The target is a TF-B3 domain-containing protein from Byttnerioideae.

Target sequence: MTLFSKPLTKSDVEKSLLIPTHSFNTLPLEEGQFFNMNVVDSAGNAWTFPCFIQQNNDEIKGPSVISVGWLKFLHNKDVRVGDTVFLYQISLDDNCTGTQFRIEVKRKIRLLGQDIWAAVDQ

Starting nanobody, numbered sequentially along the chain: QVQLVESGGGLVQPGGSLRLSCAASGFTLSDYFTIWVRQAPGKGPEWIAYIKSGRRLNRDDSTKGRFTISRDNAKNTLYLQMTSLKPEDTALYYCAREQDEDDPKEYRGPGTQVTVSS

All structures and effects on binding described here are computed, and none has been tested by experiment.

The first mutant carries Y50N in the binder's CDR2, and predicted binding is stronger than for the starting design. Tyr50 rests against target Ala118 and hydrogen-bonds to the backbone of Ala119. Asn50 keeps only the hydrogen bond, while binder Phe33 gains target Val120 and binder Trp47 loses Ile116. The compact amide may serve the backbone while letting its neighbours settle more favorably. This mutant becomes the reference.

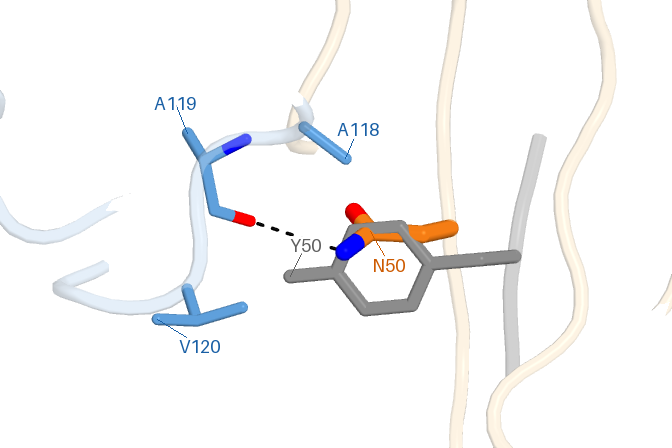
Y50N beside target Ala118, Ala119 and Val120, with the old side chain in gray, the new one in orange and target residues in blue. In every panel, a dashed line is a polar contact in that particular model; the text counts only contacts that most of the models share.

With K52T, also in CDR2, the modelled interface improves. Lys52 forms a salt bridge with target Asp78 but lies near the positive Arg80. Thr52 instead hydrogen-bonds to Asp78 and touches Val120, and binder Arg56 gains hydrogen bonds to the target backbone at Asn76 and Gln122. A short, neutral side chain probably engages the acid without being repelled by Arg80. The replacement joins Y50N in the reference.

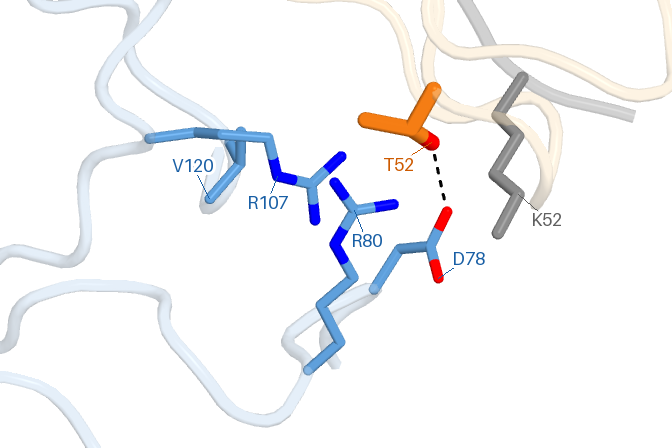
K52T with target Asp78, Arg80, Arg107 and Val120.

The CDR1 replacement F33A has a strongly negative predicted effect. Phe33 lies against target Arg107, Ile109 and Val120, whereas alanine makes no lasting contact. Binder Thr52 also loses its hydrogen bond to Asp78, and binder Glu98 switches its salt bridge from Arg80 to Arg107. The ring appears both to cover target surface and to support nearby polar contacts, and it is retained.

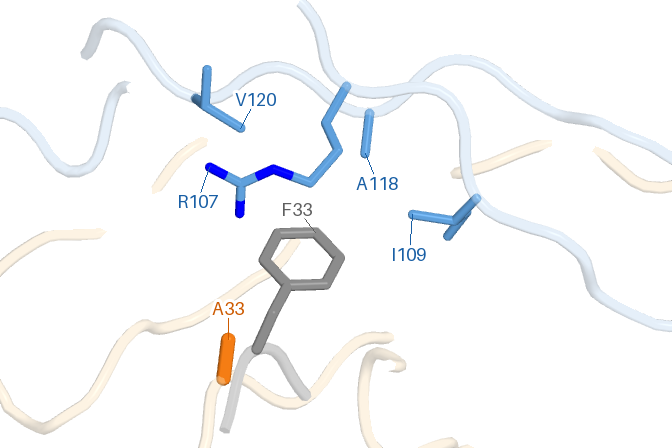
F33A with target Arg107, Ile109, Ala118 and Val120.

N58Q, in CDR2, leaves predicted affinity about the same. Asn58 hydrogen-bonds to the target backbone at Ala119, Asp121 and Gln122. The longer glutamine gives up the bond to Ala119 but preserves the others and lies along the same stretch, which may be why it serves equally well. The reference keeps Asn58.

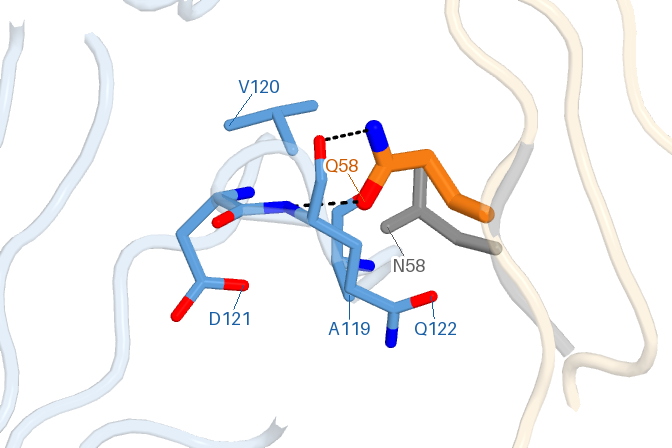
N58Q alongside target Ala119, Val120, Asp121 and Gln122.

The F33N mutant is expected to be a weaker binder than the reference. Asn33 finds a hydrogen bond to target Asp78, but binder Thr52 loses its own bond to that residue, and the ring's contacts with Arg107, Ile109 and Val120 disappear. A small polar group seems unable to make up for a broad nonpolar surface, so Phe33 stays.

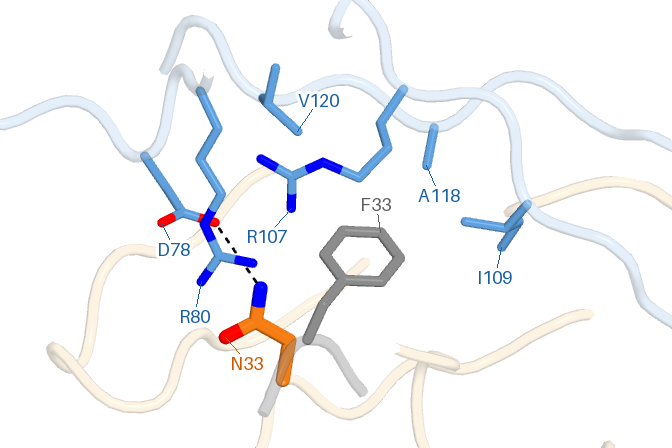
F33N among target Asp78, Arg80, Arg107, Ile109, Ala118 and Val120.

Predicted binding hardly changes with T52S. Serine remains against target Asp78, though without threonine's hydrogen bond or its contact with Val120. This suggests that the advantage over lysine comes more from removing a long, positive side chain than from either of those interactions. Thr52 remains in the reference.

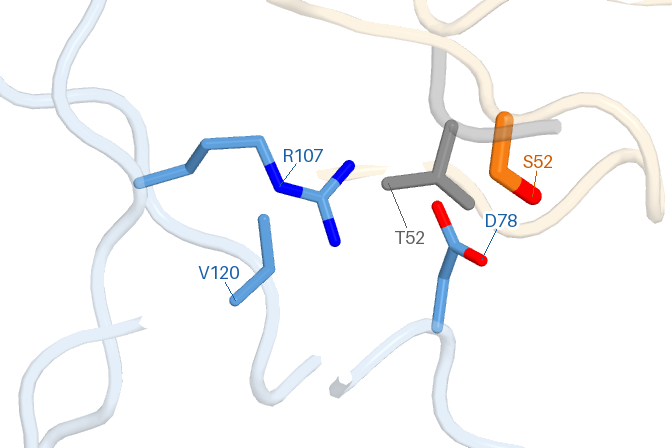
T52S near target Asp78, Arg107 and Val120.

For R56L in CDR2, the predicted effect is neutral. Arg56 hydrogen-bonds to the backbone of target Asn76 and Gln122, but brings its charge close to Lys77. Leucine cannot make those bonds and simply leans against Lys77 and Asp78. Relief from repulsion may offset the lost bonds. The replacement is not carried forward.

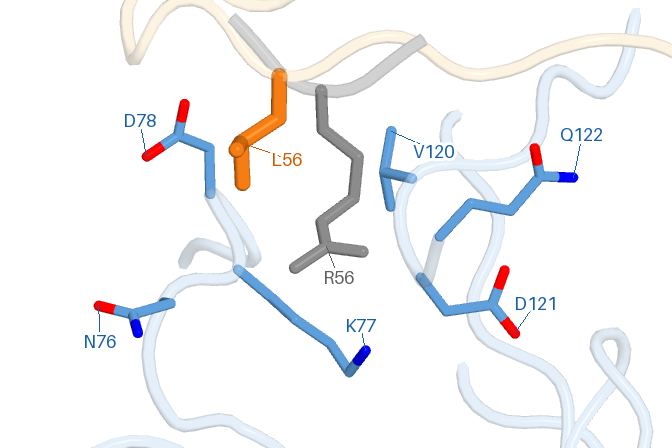
R56L with target Asn76, Lys77, Asp78 and Gln122.

G54R adds a side chain to CDR2, and the modelled interface is about as good as before. Gly54 hydrogen-bonds to target Asp78 through its backbone, and arginine preserves that bond while adding some contact with the same residue. No salt bridge appears despite the opposite charges. The useful interaction here seems to belong to the main chain, and Gly54 is kept.

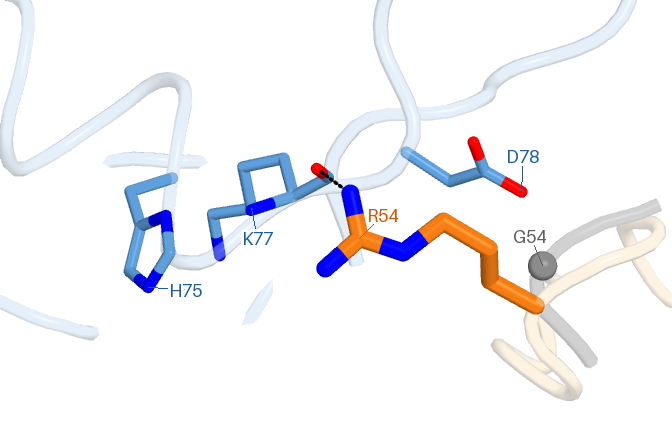
G54R beside target His75, Lys77 and Asp78.

The N58F mutant has much the same predicted affinity as the reference. Phenylalanine forfeits the backbone hydrogen bonds of Asn58 and only grazes target Gln122. Elsewhere, binder Phe33 and Ile35 gain contacts with target Ala118 and Ile109, and binder Arg55 takes over from Arg56 in bonding to Asn76. These shifts may compensate, but the mutant is set aside.

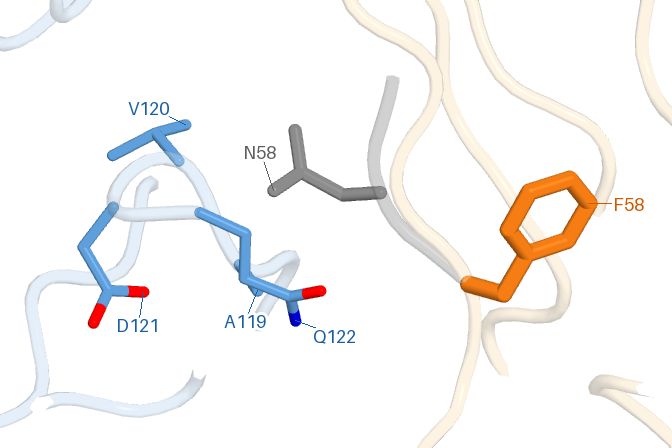
N58F with the target segment from Ala119 to Gln122.

E106D shortens a CDR3 side chain, with no appreciable change in predicted binding. Glu106 touches target Leu111 and hydrogen-bonds to the backbone of Leu112 and Gly113. Aspartate retains the interactions with Leu111 and Leu112, which apparently suffice to hold this part of the target. The reference is unchanged.

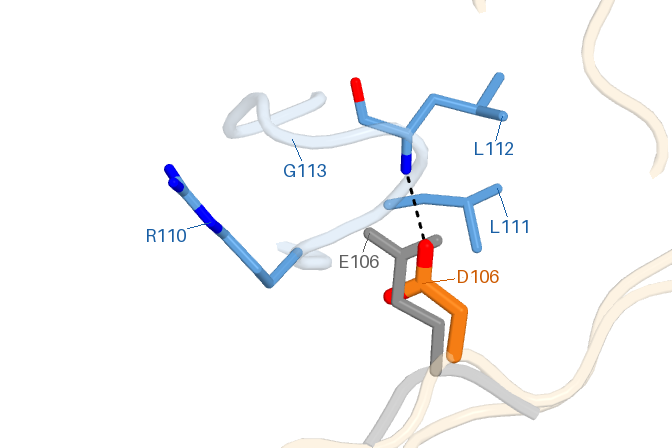
E106D with target Arg110, Leu111, Leu112 and Gly113.

With N58D, predicted affinity is lower. Aspartate loses asparagine's bonds to the target backbone and scarcely reaches Gln122, and the surrounding shifts match those seen with phenylalanine at this position. The contacts alone therefore do not separate the two outcomes. Charge is a plausible cause, since the replacement puts a carboxylate near the segment bearing target Asp121. Asn58 stays.

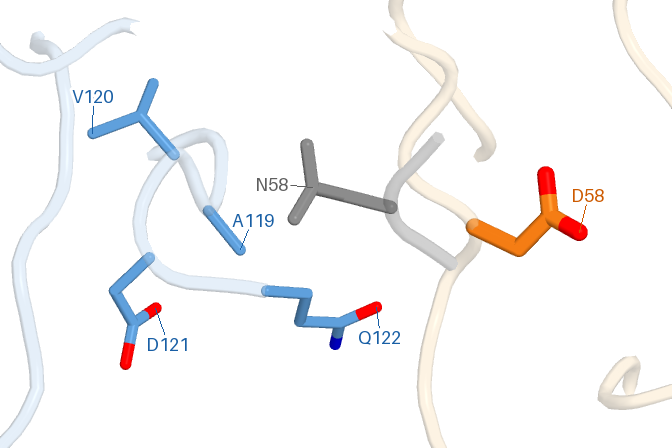
N58D near target Ala119, Val120, Asp121 and Gln122.

The CDR3 replacement E98D has a neutral predicted effect. Both glutamate and aspartate form a salt bridge with target Arg80, and no other contact changes. The long, flexible arginine can presumably meet a carboxylate at either reach. Glu98 is retained.

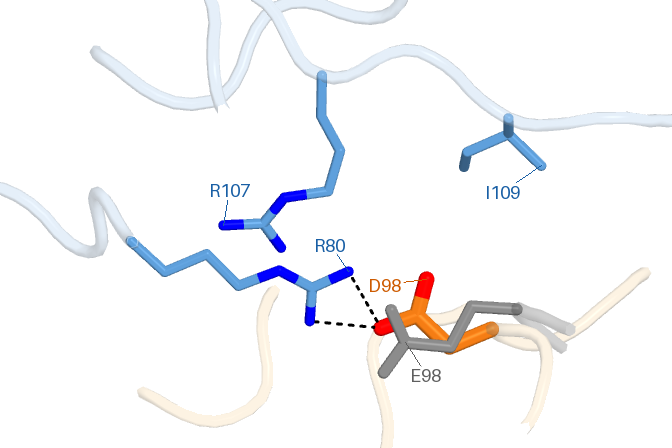
E98D facing target Arg80, Arg107 and Ile109.

In the N50T mutant, the modelled interface deteriorates. Threonine hydrogen-bonds to the backbone of target Ala119 just as asparagine does, so its own contacts do not explain the result. Despite some gains elsewhere, binder Thr52 loses its bond to Asp78 and its contact with Val120, and binder Arg56 no longer rests against Lys77. The branched side chain may seat CDR2 less well, and the reference keeps Asn50.

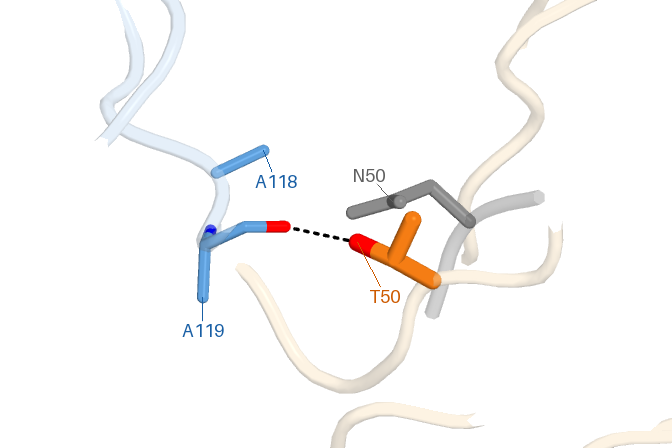
N50T next to target Ala118 and Ala119.

Q99E places another acid in CDR3 and leaves predicted binding essentially unchanged. Gln99 only brushes target Arg110, and glutamate does the same without forming a salt bridge. Binder Ile35 picks up a contact with target Ile109, to no evident benefit. An opposite charge apparently offers little when the side chains meet so loosely, and Gln99 remains.

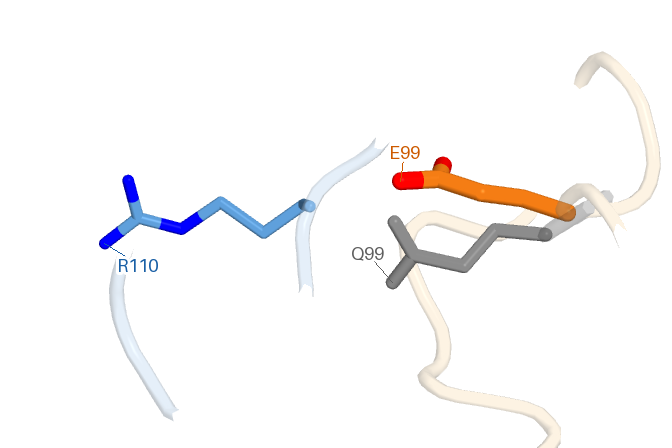
Q99E near target Arg110.

N50Y restores the starting residue, and predicted binding is weaker. Tyrosine keeps the bond to target Ala119 and adds contacts with Ala118 and Val120, while binder Trp47 gains target Ile116 and Trp117. However, binder Phe33 and Thr52 both lose Val120, and binder Arg56 loses its bond to Asn76. The ring seems to make its contacts at the expense of these neighbours, so Asn50 again stays.

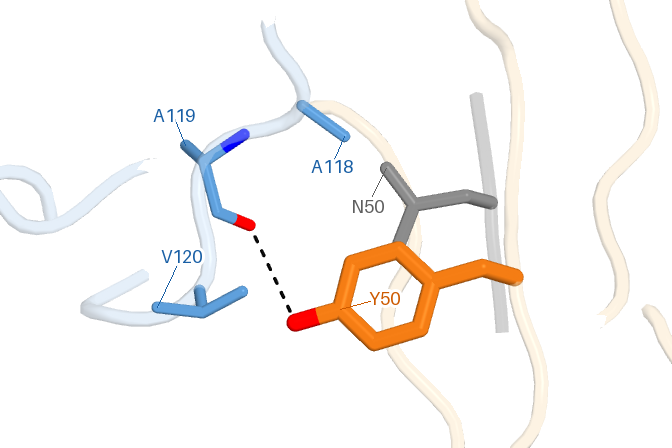
N50Y with target Ala118, Ala119 and Val120.

The E98Q mutant is expected to bind about as well as the reference. Glutamine is similar in size to glutamate but has no charge, so the salt bridge gives way to glancing contacts with target Arg80, Arg107 and Ile109. The bridge seems to contribute little overall, perhaps because its attraction is balanced by the cost of drawing charged groups away from water. The reference keeps Glu98.

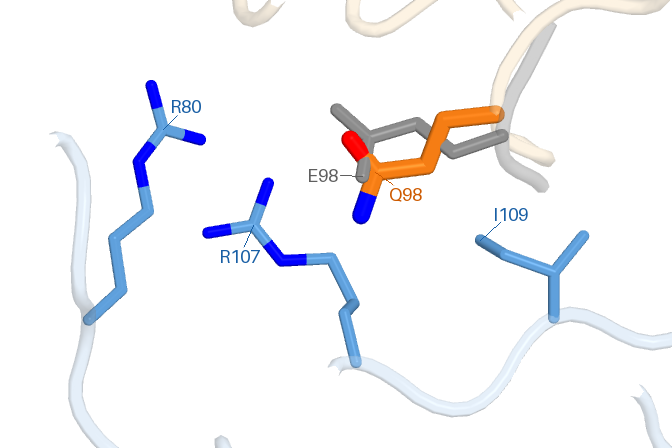
E98Q with target Arg80, Arg107 and Ile109.

With Q99Y, predicted affinity is neither clearly higher nor lower. Where glutamine hardly reaches target Arg110, tyrosine lies against it and hydrogen-bonds to its backbone. Meanwhile, binder Thr52 and Arg56 lose their packing against target Val120 and Lys77, respectively. The gain in CDR3 may be cancelled by these losses in CDR2, and the replacement is not kept.

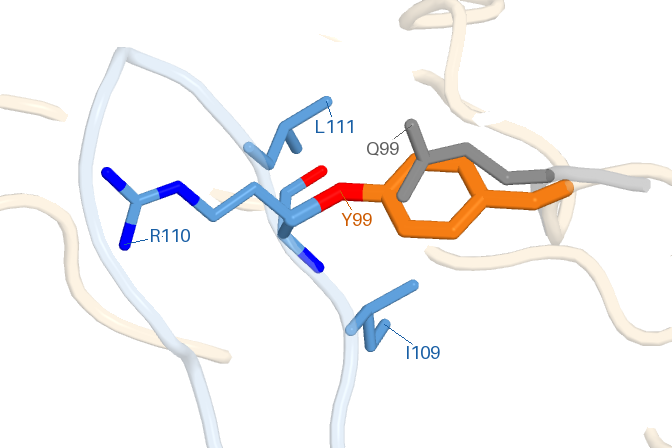
Q99Y alongside target Ile109, Arg110 and Leu111.

E98W makes no clear difference to predicted binding. Tryptophan gives up the salt bridge and spreads its ring against target Arg80, Arg107 and Ile109, while binder Asp100 supplies a new salt bridge to Arg80. Acidic, amide and aromatic side chains all fare alike here, which suggests a permissive position. Glu98 stays.

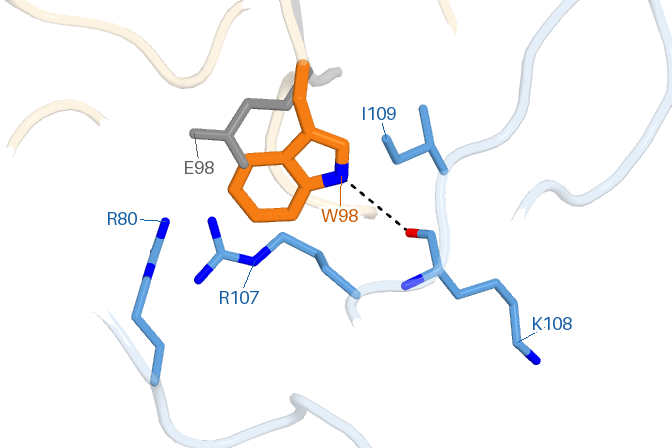
E98W among target Arg80, Arg107, Lys108 and Ile109.

For R55G in CDR2, the predicted effect is positive. Arginine and glycine each make only marginal contact with target Asp78, and the sole change elsewhere is that binder Thr52 loses Val120, so the contacts do not account for the gain. Glycine may let the loop turn with less strain, or removing a positive charge may suit a target surface that carries Lys77 and Arg80. The replacement enters the reference.

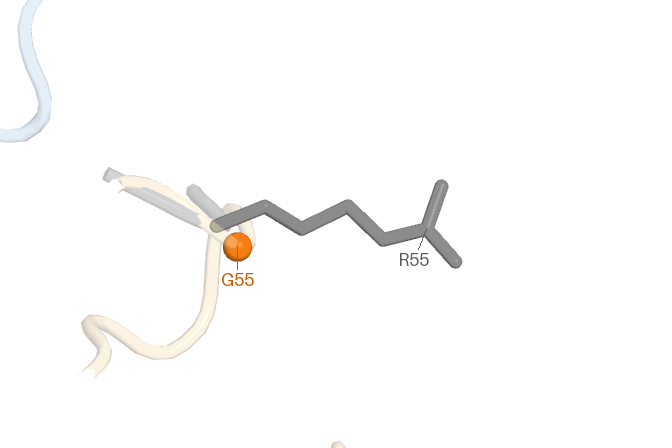
R55G, with no target residue near enough to be drawn.

The best design of the series combines Y50N, K52T and R55G. Its predicted binding is far stronger than that of the starting design, and its interface is modelled with confidence.

Final nanobody: QVQLVESGGGLVQPGGSLRLSCAASGFTLSDYFTIWVRQAPGKGPEWIANITSGGRLNRDDSTKGRFTISRDNAKNTLYLQMTSLKPEDTALYYCAREQDEDDPKEYRGPGTQVTVSS

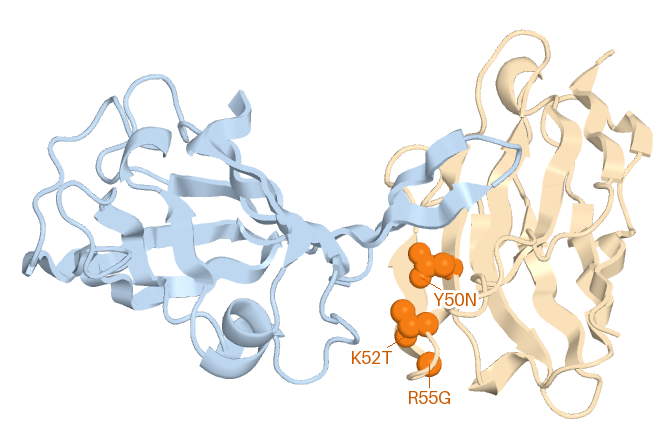
The whole final complex, with the target in pale blue, the binder in pale orange and the replacements Y50N, K52T and R55G as orange spheres.

The predictions favor a binder that keeps a broad nonpolar side chain at position 33, where phenylalanine covers target Arg107, Ile109, Ala118 and Val120. Binder Val37, Pro45, Tyr94, Ala96 and Arg108 surround another nonpolar patch, formed by target Leu111, Leu112 and Ile116, although no mutant tests their contribution.

In CDR2, the predictions favor compact, uncharged residues: asparagine at 50 to bond with the backbone of target Ala119, threonine or serine at 52 beside target Asp78, and glycine at 55. An amide at 58 bonds to the backbone at the end of the target chain, though phenylalanine is tolerated there. Binder positions 54, 56, 98, 99 and 106 accept the replacements tried without a clear gain or loss.

The choices to avoid are alanine or asparagine at 33, tyrosine or threonine at 50, lysine at 52, arginine at 55 and aspartate at 58. On this target, an added contact or salt bridge does not by itself raise predicted affinity, so each side chain is best judged together with its effects on its neighbours.